Designing a minibinder for a bacterial protein-S-isoprenylcysteine methyltransferase

The site on this bacterial protein-S-isoprenylcysteine methyltransferase offered few side chains for salt bridges or hydrogen bonds. It was helical and mostly nonpolar, with glycines and alanines forming low ground between larger leucine, isoleucine, valine and phenylalanine side chains. The chemical problem was to recognize a particular shape on a greasy surface. All structures and changes in binding described here were predicted by a computational model, and none was observed in an experiment.

Target sequence: MSDEKASIPGIIAPPPLLYIGAFAVGGAVHAVSPQPIITSDSAIRLFGALLLVSSSIFARWAFVTMQQLGTSASPRRQSVALSTSGPFAFSRNPIYLAMTGLYIGAAALFNSWWPMLSLIPLLLLMHWGVVLREERYLLAQFGDAYASYKTTVRRWL

Starting binder sequence: KEIIKKIILKEFKEQLEILKKILMKLLKGLLKIKIRINNPNPPSKREQERIEREIKEKEERFKKFLEILMEIAQEIYEIFLDIILA

In silico complex, binder last:
């Protein structure tokens, strides 16, 4: 089957599947051999809750920004607006960055090292299996406009 | 475009069910390995019954945990589809 559905990048899996799978593997290992991050349950849970709230706000900001940019008629204006628009000025992947923050917050709220260890292979899968493939697609689709954005804003942070 | 979204979400839900089955098997495998390491000798009938009860309890808790995670994954993926298909 050709990958000529140009609107869908050739990524290895939907990112929510990857994040949920990695967290669930950590949860399974924790269920067998619990390894809390710290013995003071309330401190780590507060940190996790604050990170969840902060990451949710950041995710909403990124989502609203993408909806606003999605209504632009001009690719040249989209490129300029992208580099100066909210969370996209800080990261080329603000939504995935927010998902990582939610993951870390959930792991802290759960008070378990195992999802934190699963984060390492998750981030490698995201980097090589999703983010780089999406970048190749965007570069092919938008050319110099996206290339300029790449030089201005970092992939993650 | 709503029809395409529903089809993709249905397929995603099917993928989540497959993942749930794999993760339940993973949990069972990990529990068997832990029990084997901690109890190299064959257990008595009374110990075997306790071990089976503990496995069942952990499986049920993990199953509920997975159900919550998979509801969250469906909600997140629907948000992604709204962006992609817009």
């Amino acid at each position: 089957m050709s990958d000529e559905k140009a609107s869908i990048p050739g990524i290895i899996a939907p990112p929510p599947l990857l994040y949920i799978g990695a967290f669930a593997v950590g949860g399974a290992v924790h269920a067998v051999s619990p390894q809390p991050i710290i013995t003071s349950d309330s401190a780590i849970r507060l940190f996790g809750a604050l990170l969840l709230v902060s990451s949710s706000i950041f995710a909403r900001w990124a989502f609203v920004t993408m909806q606003q940019l999605g209504t632009s008629a001009s690719p040249r204006r989209q490129s300029v607006a992208l580099s100066t628009s909210g969370p996209f000025a800080f990261s080329r992947n603000p939504i995935y960055l927010a998902m990582t923050g939610l993951y870390i917050g959930a792991a802290a709220l759960f008070n378990s090292w195992w999802p934190m260890l699963s984060l390492i292979p998750l981030l490698l899968l995201m980097h090589w299996g999703v983010v780089l493939r999406e970048e190749r697609y965007l570069l092919a689709q938008f050319g110099d406009a996206y290339a300029s954005y790449k030089t201005t804003v970092r992939r993650w942070l | 475009k709503e029809i395409i979204k529903k089809i993709i979400l249905k397929e995603f839900k099917e993928q989540l069910e497959i993942l749930k089955k794999i993760l339940m098997k993973l949990l069972k495998g990990l529990l068997k390995i832990k029990i084997r390491i901690n109890n190299p000798n064959p257990p008595s009938k009374r110990e075997q019954e306790r071990i089976e009860r503990e496995i069942k309890e952990k499986e049920e808790r993990f199953k509920k945990f997975l159900e919550i995670l998979m509801e969250i994954a469906q909600e997140i993926y629907e948000i992604f589809l709204d962006i992609i298909l817009a």

The binder had 86 residues and met the target with two helices. Every replacement was made in the binder. Each mutant was built from the best design so far, called the reference, and compared with it.

1. Leu19→Val, Leu69→Lys and Ala73→Val gave a mutant that was much less likely to bind, by the model. In the starting design, Leu69 on the second helix lay against the target's Ile20, Phe23 and Ala24. Nearby Ala73 also met target Ile20, while Leu19 on the first helix only grazed target Leu17 and Gly21. The mutant could not be placed reliably, so its contacts were unknown. Burying a lysine charge in that nonpolar patch was a plausible cause, though either valine could have contributed.

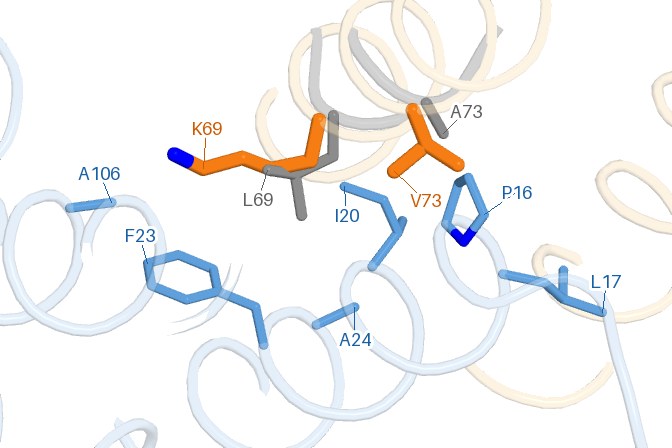
Leu69→Lys and Ala73→Val near target Ile20, Phe23 and Ala24, with the mutant laid onto the reference pose, old side chains in gray, new ones in orange and target residues in blue. These views use one predicted model apiece and draw its polar contacts as dashes; only those that persist from model to model count as bonds in the text.

2. With Gln15→Leu, Leu69→Arg and Phe80→Met, the model again judged binding far less likely. Binder Gln15 had brushed the target's Pro14 and Leu17, and Phe80 had rested on its Pro16, Ile95 and Met99. No dependable pose emerged. Arginine, like lysine, brought a charge to position 69 with no acidic partner in the patch, which suggested a shared cause without clearing the other replacements.

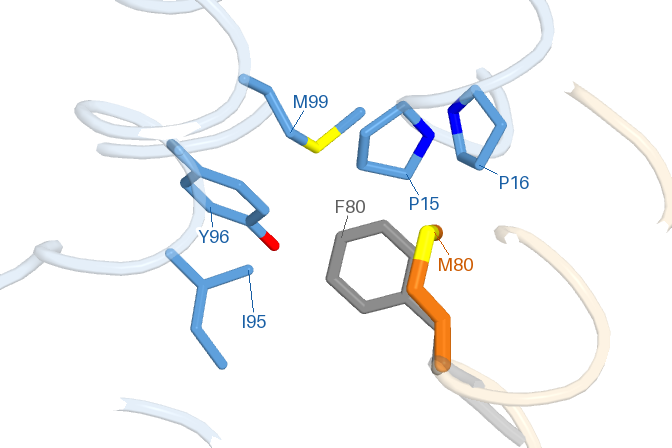
Phe80→Met near target Pro16, Ile95 and Met99, with the mutant laid onto the reference pose.

3. Leu19→Asn, Leu31→Val and Ile83→Glu sharply lowered the predicted likelihood of binding. Binder Leu31 had touched target Val32 at one end of the interface, and Ile83 had met target Phe63 and Met66 at the other. The mutant's position was uncertain. Valine had less reach than leucine, and asparagine and glutamate would be costly to strip of water against nonpolar surfaces, so any of the three could have mattered.

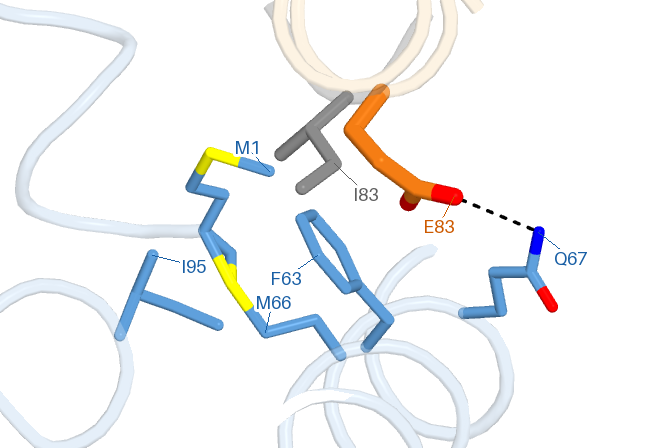
Ile83→Glu beside target Phe63, Met66 and Gln67.

4. The mutant carrying Leu23→Gly and Ile76→Ala was less likely to bind, according to the model. Binder Leu23 had covered the target's Ala24 and Val25, whereas Ile76 had only skimmed its Pro16. The new complex was not well defined. Glycine may have loosened the first helix, and trimming Ile76 may have weakened the binder's own packing, but the two effects could not be separated.

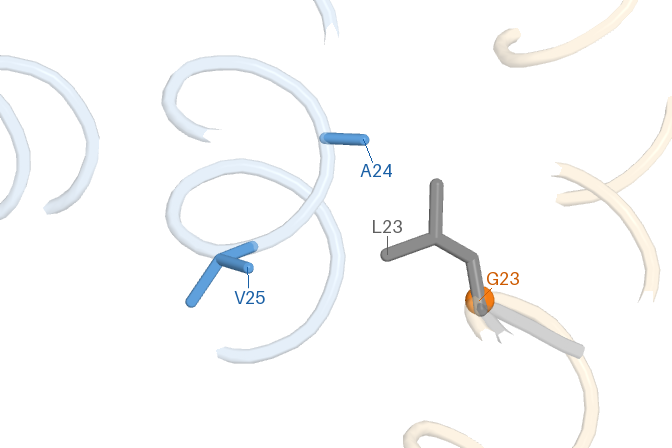
Leu23→Gly opposite target Ala24 and Val25.

5. Phe12→His together with Lys34→Gln also made binding less likely in the model. These positions bracketed the first helix's contact face. Phe12 had lain on target Pro14 and Leu17, while Lys34 had leaned on target Val32 and hydrogen-bonded to its backbone. With no trustworthy pose, the loss could only be tentatively attributed to histidine's more polar ring or glutamine's shorter reach.

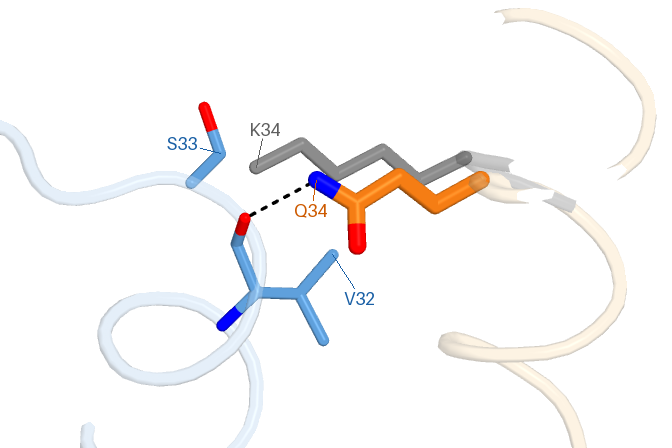
Lys34→Gln beside target Val32 and Ser33.

6. After Leu19→Val and Leu66→Val, the binder was predicted to be less likely to bind. Both leucines had been marginal contacts, Leu19 with target Leu17 and Gly21, and Leu66 with target Ala24. Those contacts explained little, and the mutant had no settled placement. Valine, branched close to the backbone, suits helices less well than leucine and may have disturbed the binder itself.

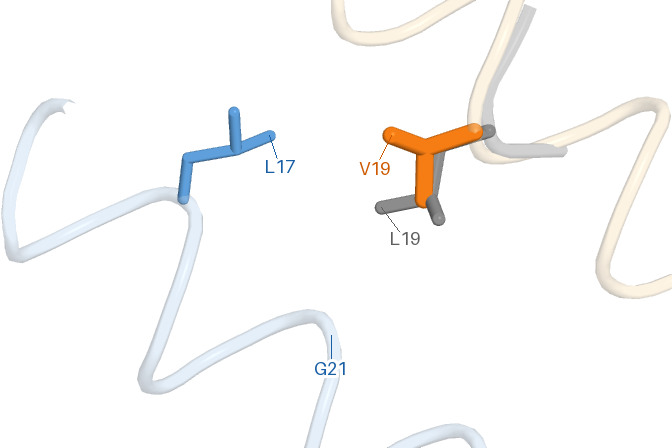
Leu19→Val near target Leu17 and Gly21.

7. Combining Lys58→His, Leu69→Phe and Ala73→Leu left the mutant far less likely to bind, by the model. Binder Lys58 had donated a hydrogen bond to the backbone of target Ala31, which the shorter histidine might not reach. The other replacements both added bulk over target Ile20. Although no reliable complex showed it, crowding there was a reasonable inference. If so, nonpolar character alone was not enough at position 69.

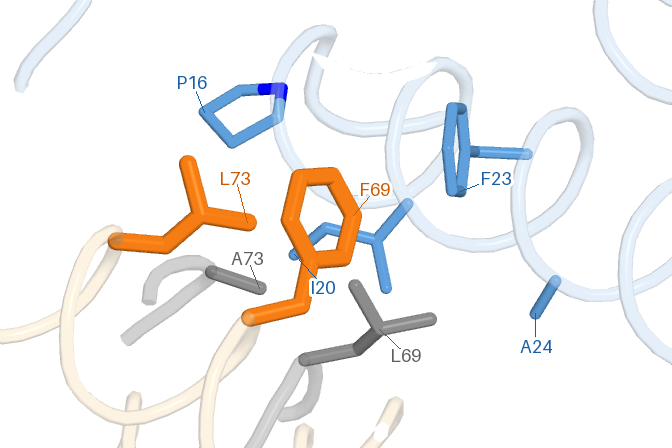
Leu69→Phe and Ala73→Leu near target Ile20, Phe23 and Ala24.

8. Phe12→Asp, Phe62→Leu and Ala73→Tyr produced another large fall in the modelled likelihood of binding. Binder Phe62 had spread its ring over the target's Gly27 and Ala28, a shallow spot suited to a flat side chain. The mutant lost that ring, put a charge where Phe12 had met target Pro14 and Leu17, and set a large tyrosine by target Ile20. It yielded no credible pose to distinguish among these liabilities.

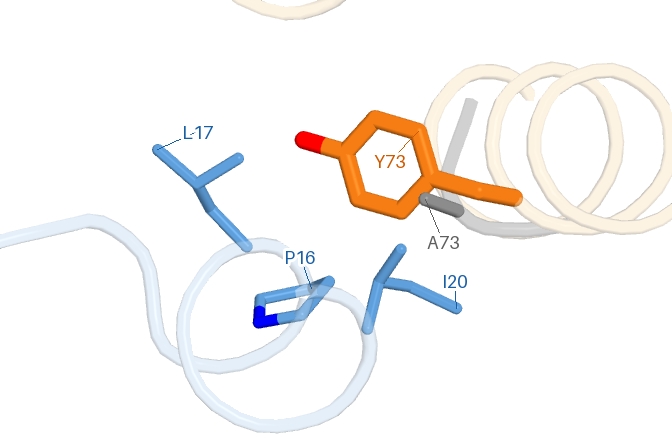
Ala73→Tyr near target Pro16, Leu17 and Ile20.

9. Ile4→Glu alone made the binder more likely to bind, by the model, and this mutant became the reference. Neither residue at position 4 kept steady contact with the target, and elsewhere binder Phe80 lost its contact with target Ile95. The contacts did not explain the gain. Glutamate near the start of a helix can complement the helix dipole and pair with nearby lysines, so a benefit to the binder's fold was possible.

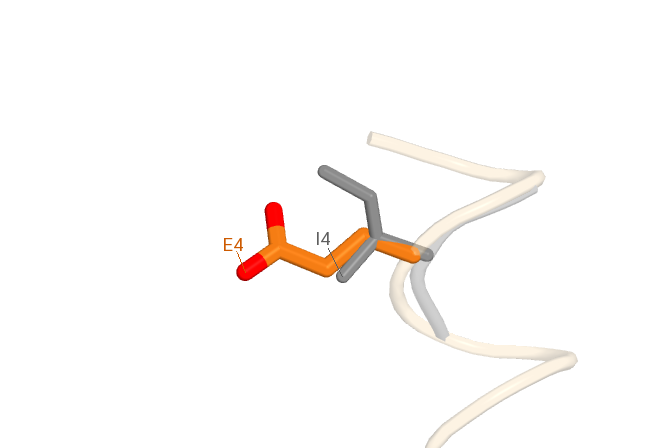
Ile4→Glu, with no target residue close enough to be drawn.

10. Against the new reference, Lys34→Ser, Phe62→Glu and Ala73→Leu were predicted to make binding much less likely. No pose could be trusted. Serine was probably too short to keep Lys34's hydrogen bond to the target's Val32 backbone, and glutamate was a poor chemical match for its Gly27 and Ala28. Leucine again enlarged position 73 beside target Ile20, though again in company with other changes.

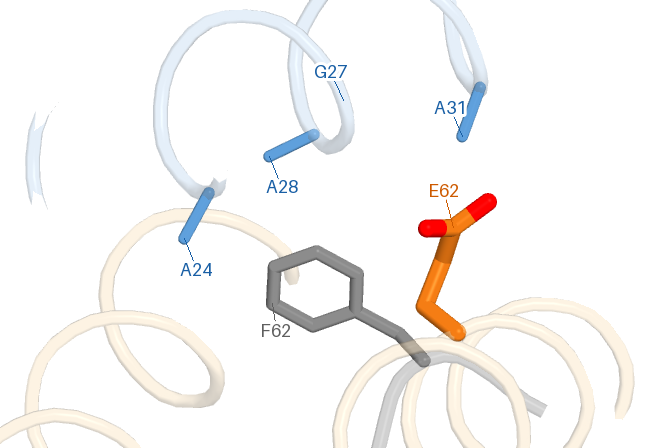
Phe62→Glu facing target Ala24, Gly27, Ala28 and Ala31.

11. The single replacement Leu66→Trp rendered the mutant far less likely to bind in the model. Leu66 had made only glancing contact with target Ala24, yet tryptophan there left the complex without a convincing arrangement. The indole probably did not fit between the binder's helices and the target. A light contact evidently did not guarantee spare room.

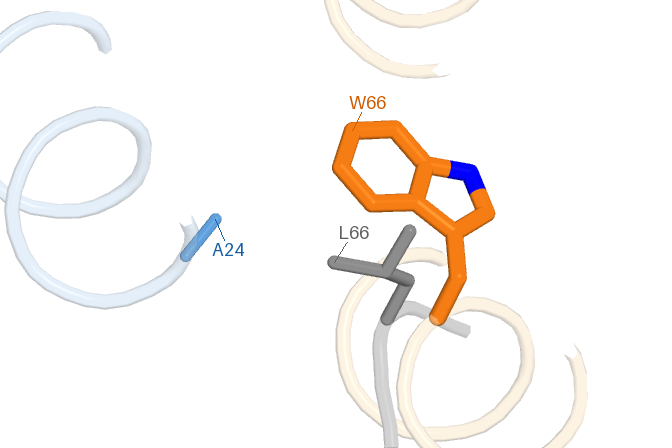
Leu66→Trp beside target Ala24.

12. For Phe12→Val with Leu69→Met, the model put the chance of binding well below that of the reference. Both replacements stayed nonpolar, but the mutant could not be positioned with confidence. Valine offered less surface than Phe12 had laid on target Pro14 and Leu17. Flexible methionine may have fitted target Ile20, Phe23 and Ala24 less snugly than leucine did.

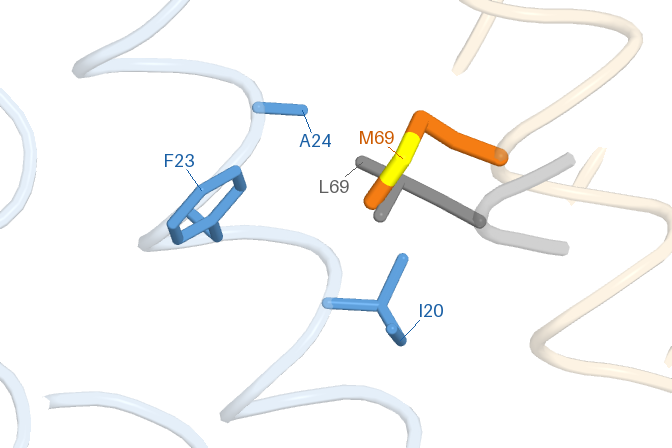
Leu69→Met among target Ile20, Phe23 and Ala24.

13. Leu30→Phe and Ile79→Val gave a binder much less likely to bind, as modelled. In the reference, Leu30 sat against the target's Val29 and Val32, while Ile79 no longer had a persistent target contact. The mutant's placement was unresolved. A rigid ring crowding the two valines seemed the more direct explanation, although a structural role for Ile79 could not be excluded.

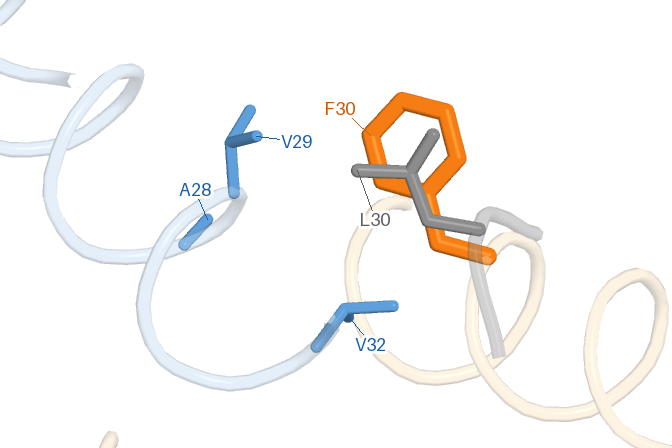
Leu30→Phe near target Ala28, Val29 and Val32.

14. The pair Leu16→Ile and Phe62→Arg likewise cut the predicted likelihood of binding steeply. Binder Leu16 had touched target Leu17, and isoleucine changed its shape but not its chemistry. Arginine brought a charge to the target's Gly27 and Ala28, and no firm pose resulted. Leucine, glutamate and arginine at position 62 had now all accompanied large losses, consistent with a preference for the ring, though none was tested alone.

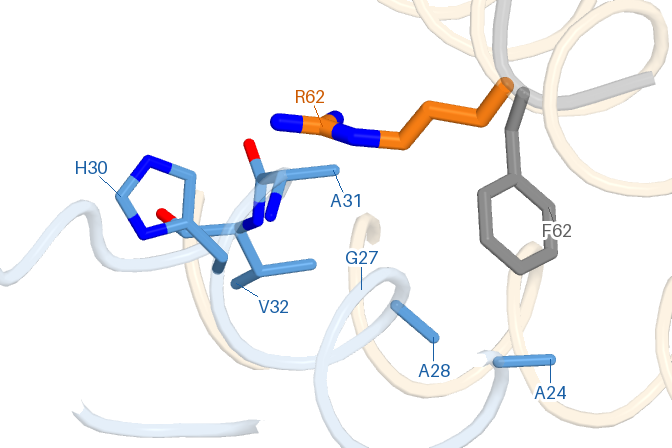
Phe62→Arg near target Gly27, Ala28 and Ala31, with the mutant laid onto the reference pose.

15. With Leu23→Ala, Phe80→Ala and Ile84→Met, the mutant was more likely to bind, by the model, and all three were carried into the next reference. Ala80 kept the contact with target Phe63 that Phe80 had made in the outgoing reference. Met84 reached target Phe63 and Met66, where Ile84 had made no lasting contact. Ala23 gave up Leu23's hold on target Val25 and only grazed Ala24. The first helix also repacked: Leu16 moved from target Leu17 to Ile20, Leu19 gained target Ile20, and Leu26 gained target Ala28. Binder Phe12 and Tyr77 both left target Pro14. The smaller side chains may have let the helices settle differently, but no one replacement could be credited. Position 23 could evidently do without leucine here, and alanine, unlike the earlier glycine, favors a helix.

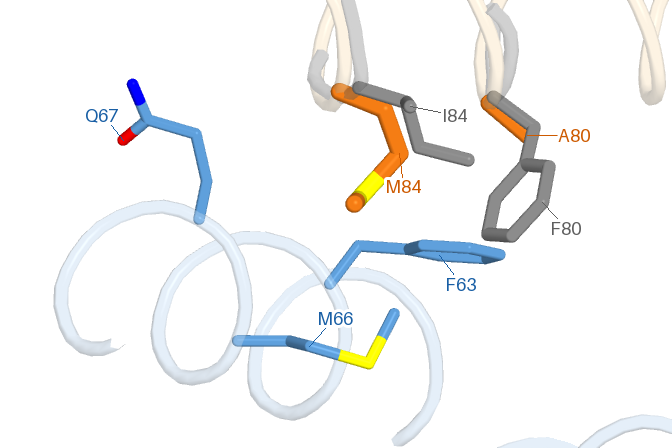
Ile84→Met and Phe80→Ala near target Phe63, Met66 and Gln67, with the old binder laid onto the new pose.

16. Ala80→Val by itself made binding far less likely, in the model's estimate. Despite being larger, valine had only a faint contact with target Phe63. More distant contacts also disappeared, those of binder Leu16 with target Ile20, Leu30 with target Ala28, and Phe65 with target Gly27. Since phenylalanine had been accommodated at position 80 in earlier references, size alone was an incomplete explanation. Valine's branching near the backbone may have shifted the helix in this repacked interface.

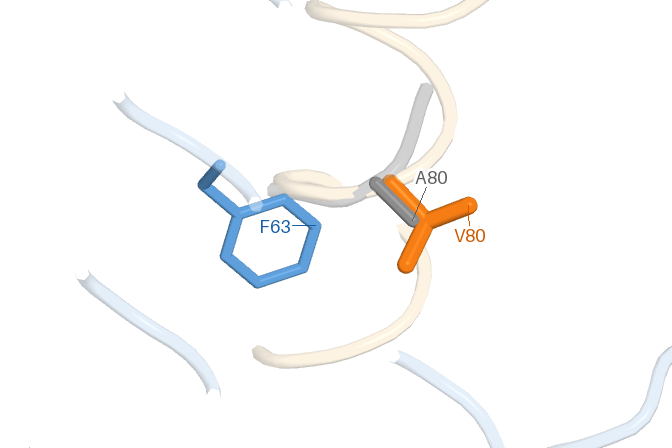
Ala80→Val beside target Phe63, with the old binder laid onto the new pose.

17. Phe65→Trp and Ala73→Ser yielded a mutant that the model found more likely to bind, and both were kept. Trp65 retained the phenylalanine's contacts with target Phe23, Gly27 and Phe110 and extended to Ala24. Ser73 stayed against target Ile20, which binder Met70 now also reached. The broader ring plausibly covered more of the low ground between the target's aromatics, while serine kept position 73 small. Their separate contributions were not established.

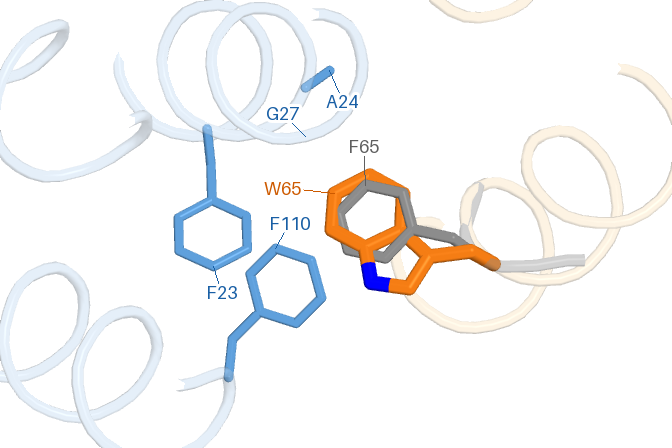
Phe65→Trp against target Phe23, Ala24, Gly27 and Phe110.

This last mutant was the best design overall. It carried Ile4→Glu, Leu23→Ala, Phe65→Trp, Ala73→Ser, Phe80→Ala and Ile84→Met. By the model, it was much more likely to bind than the starting design, and its interface was predicted with confidence.

Final binder sequence: KEIEKKIILKEFKEQLEILKKIAMKLLKGLLKIKIRINNPNPPSKREQERIEREIKEKEERFKKWLEILMEISQEIYEIALDIMLA

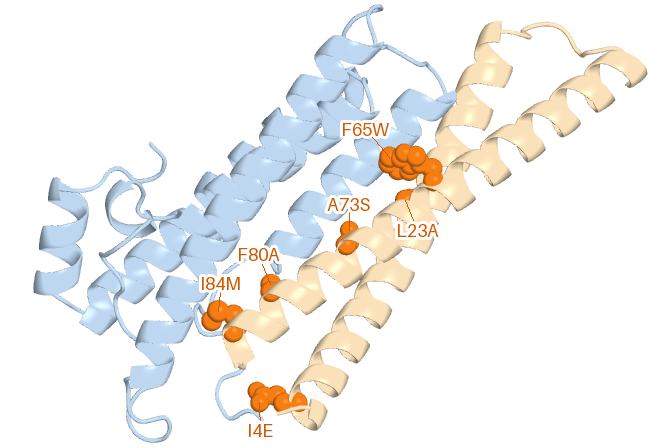
The final complex, with the target in pale blue, the binder in pale orange and the side chains that differ from the start as orange spheres.

The predictions favored a nonpolar face fitted closely along the target helix from Pro16 to Val32. Target Ile20 was the hub, surrounded by binder Phe12, Leu16, Leu19, Leu69, Met70 and Ser73, with Tyr77 on neighboring target Pro16. Flat aromatics, binder Phe62 and Trp65, suited the low ground around target Ala24, Gly27 and Ala28. Binder leucines 26, 27, 30 and 31 covered the stretch from target Val25 to Val32. At a second patch, binder Ala80, Ile83 and Met84 gathered around target Phe63. Hydrogen bonds lay at the edges, from binder Lys34 to the backbone of target Val32 and from the backbone of binder Ala86 to target Gln67.

The clearest things to avoid, each predicted from a single replacement, were tryptophan at binder position 66 and valine at 80. Combined replacements argued more tentatively against charges at 12, 62, 69 and 83, against anything larger than alanine or serine at 73, and against giving up Phe12, Phe62, Leu69 or Lys34. The only charge introduced into a retained design, Glu4, lay away from the target.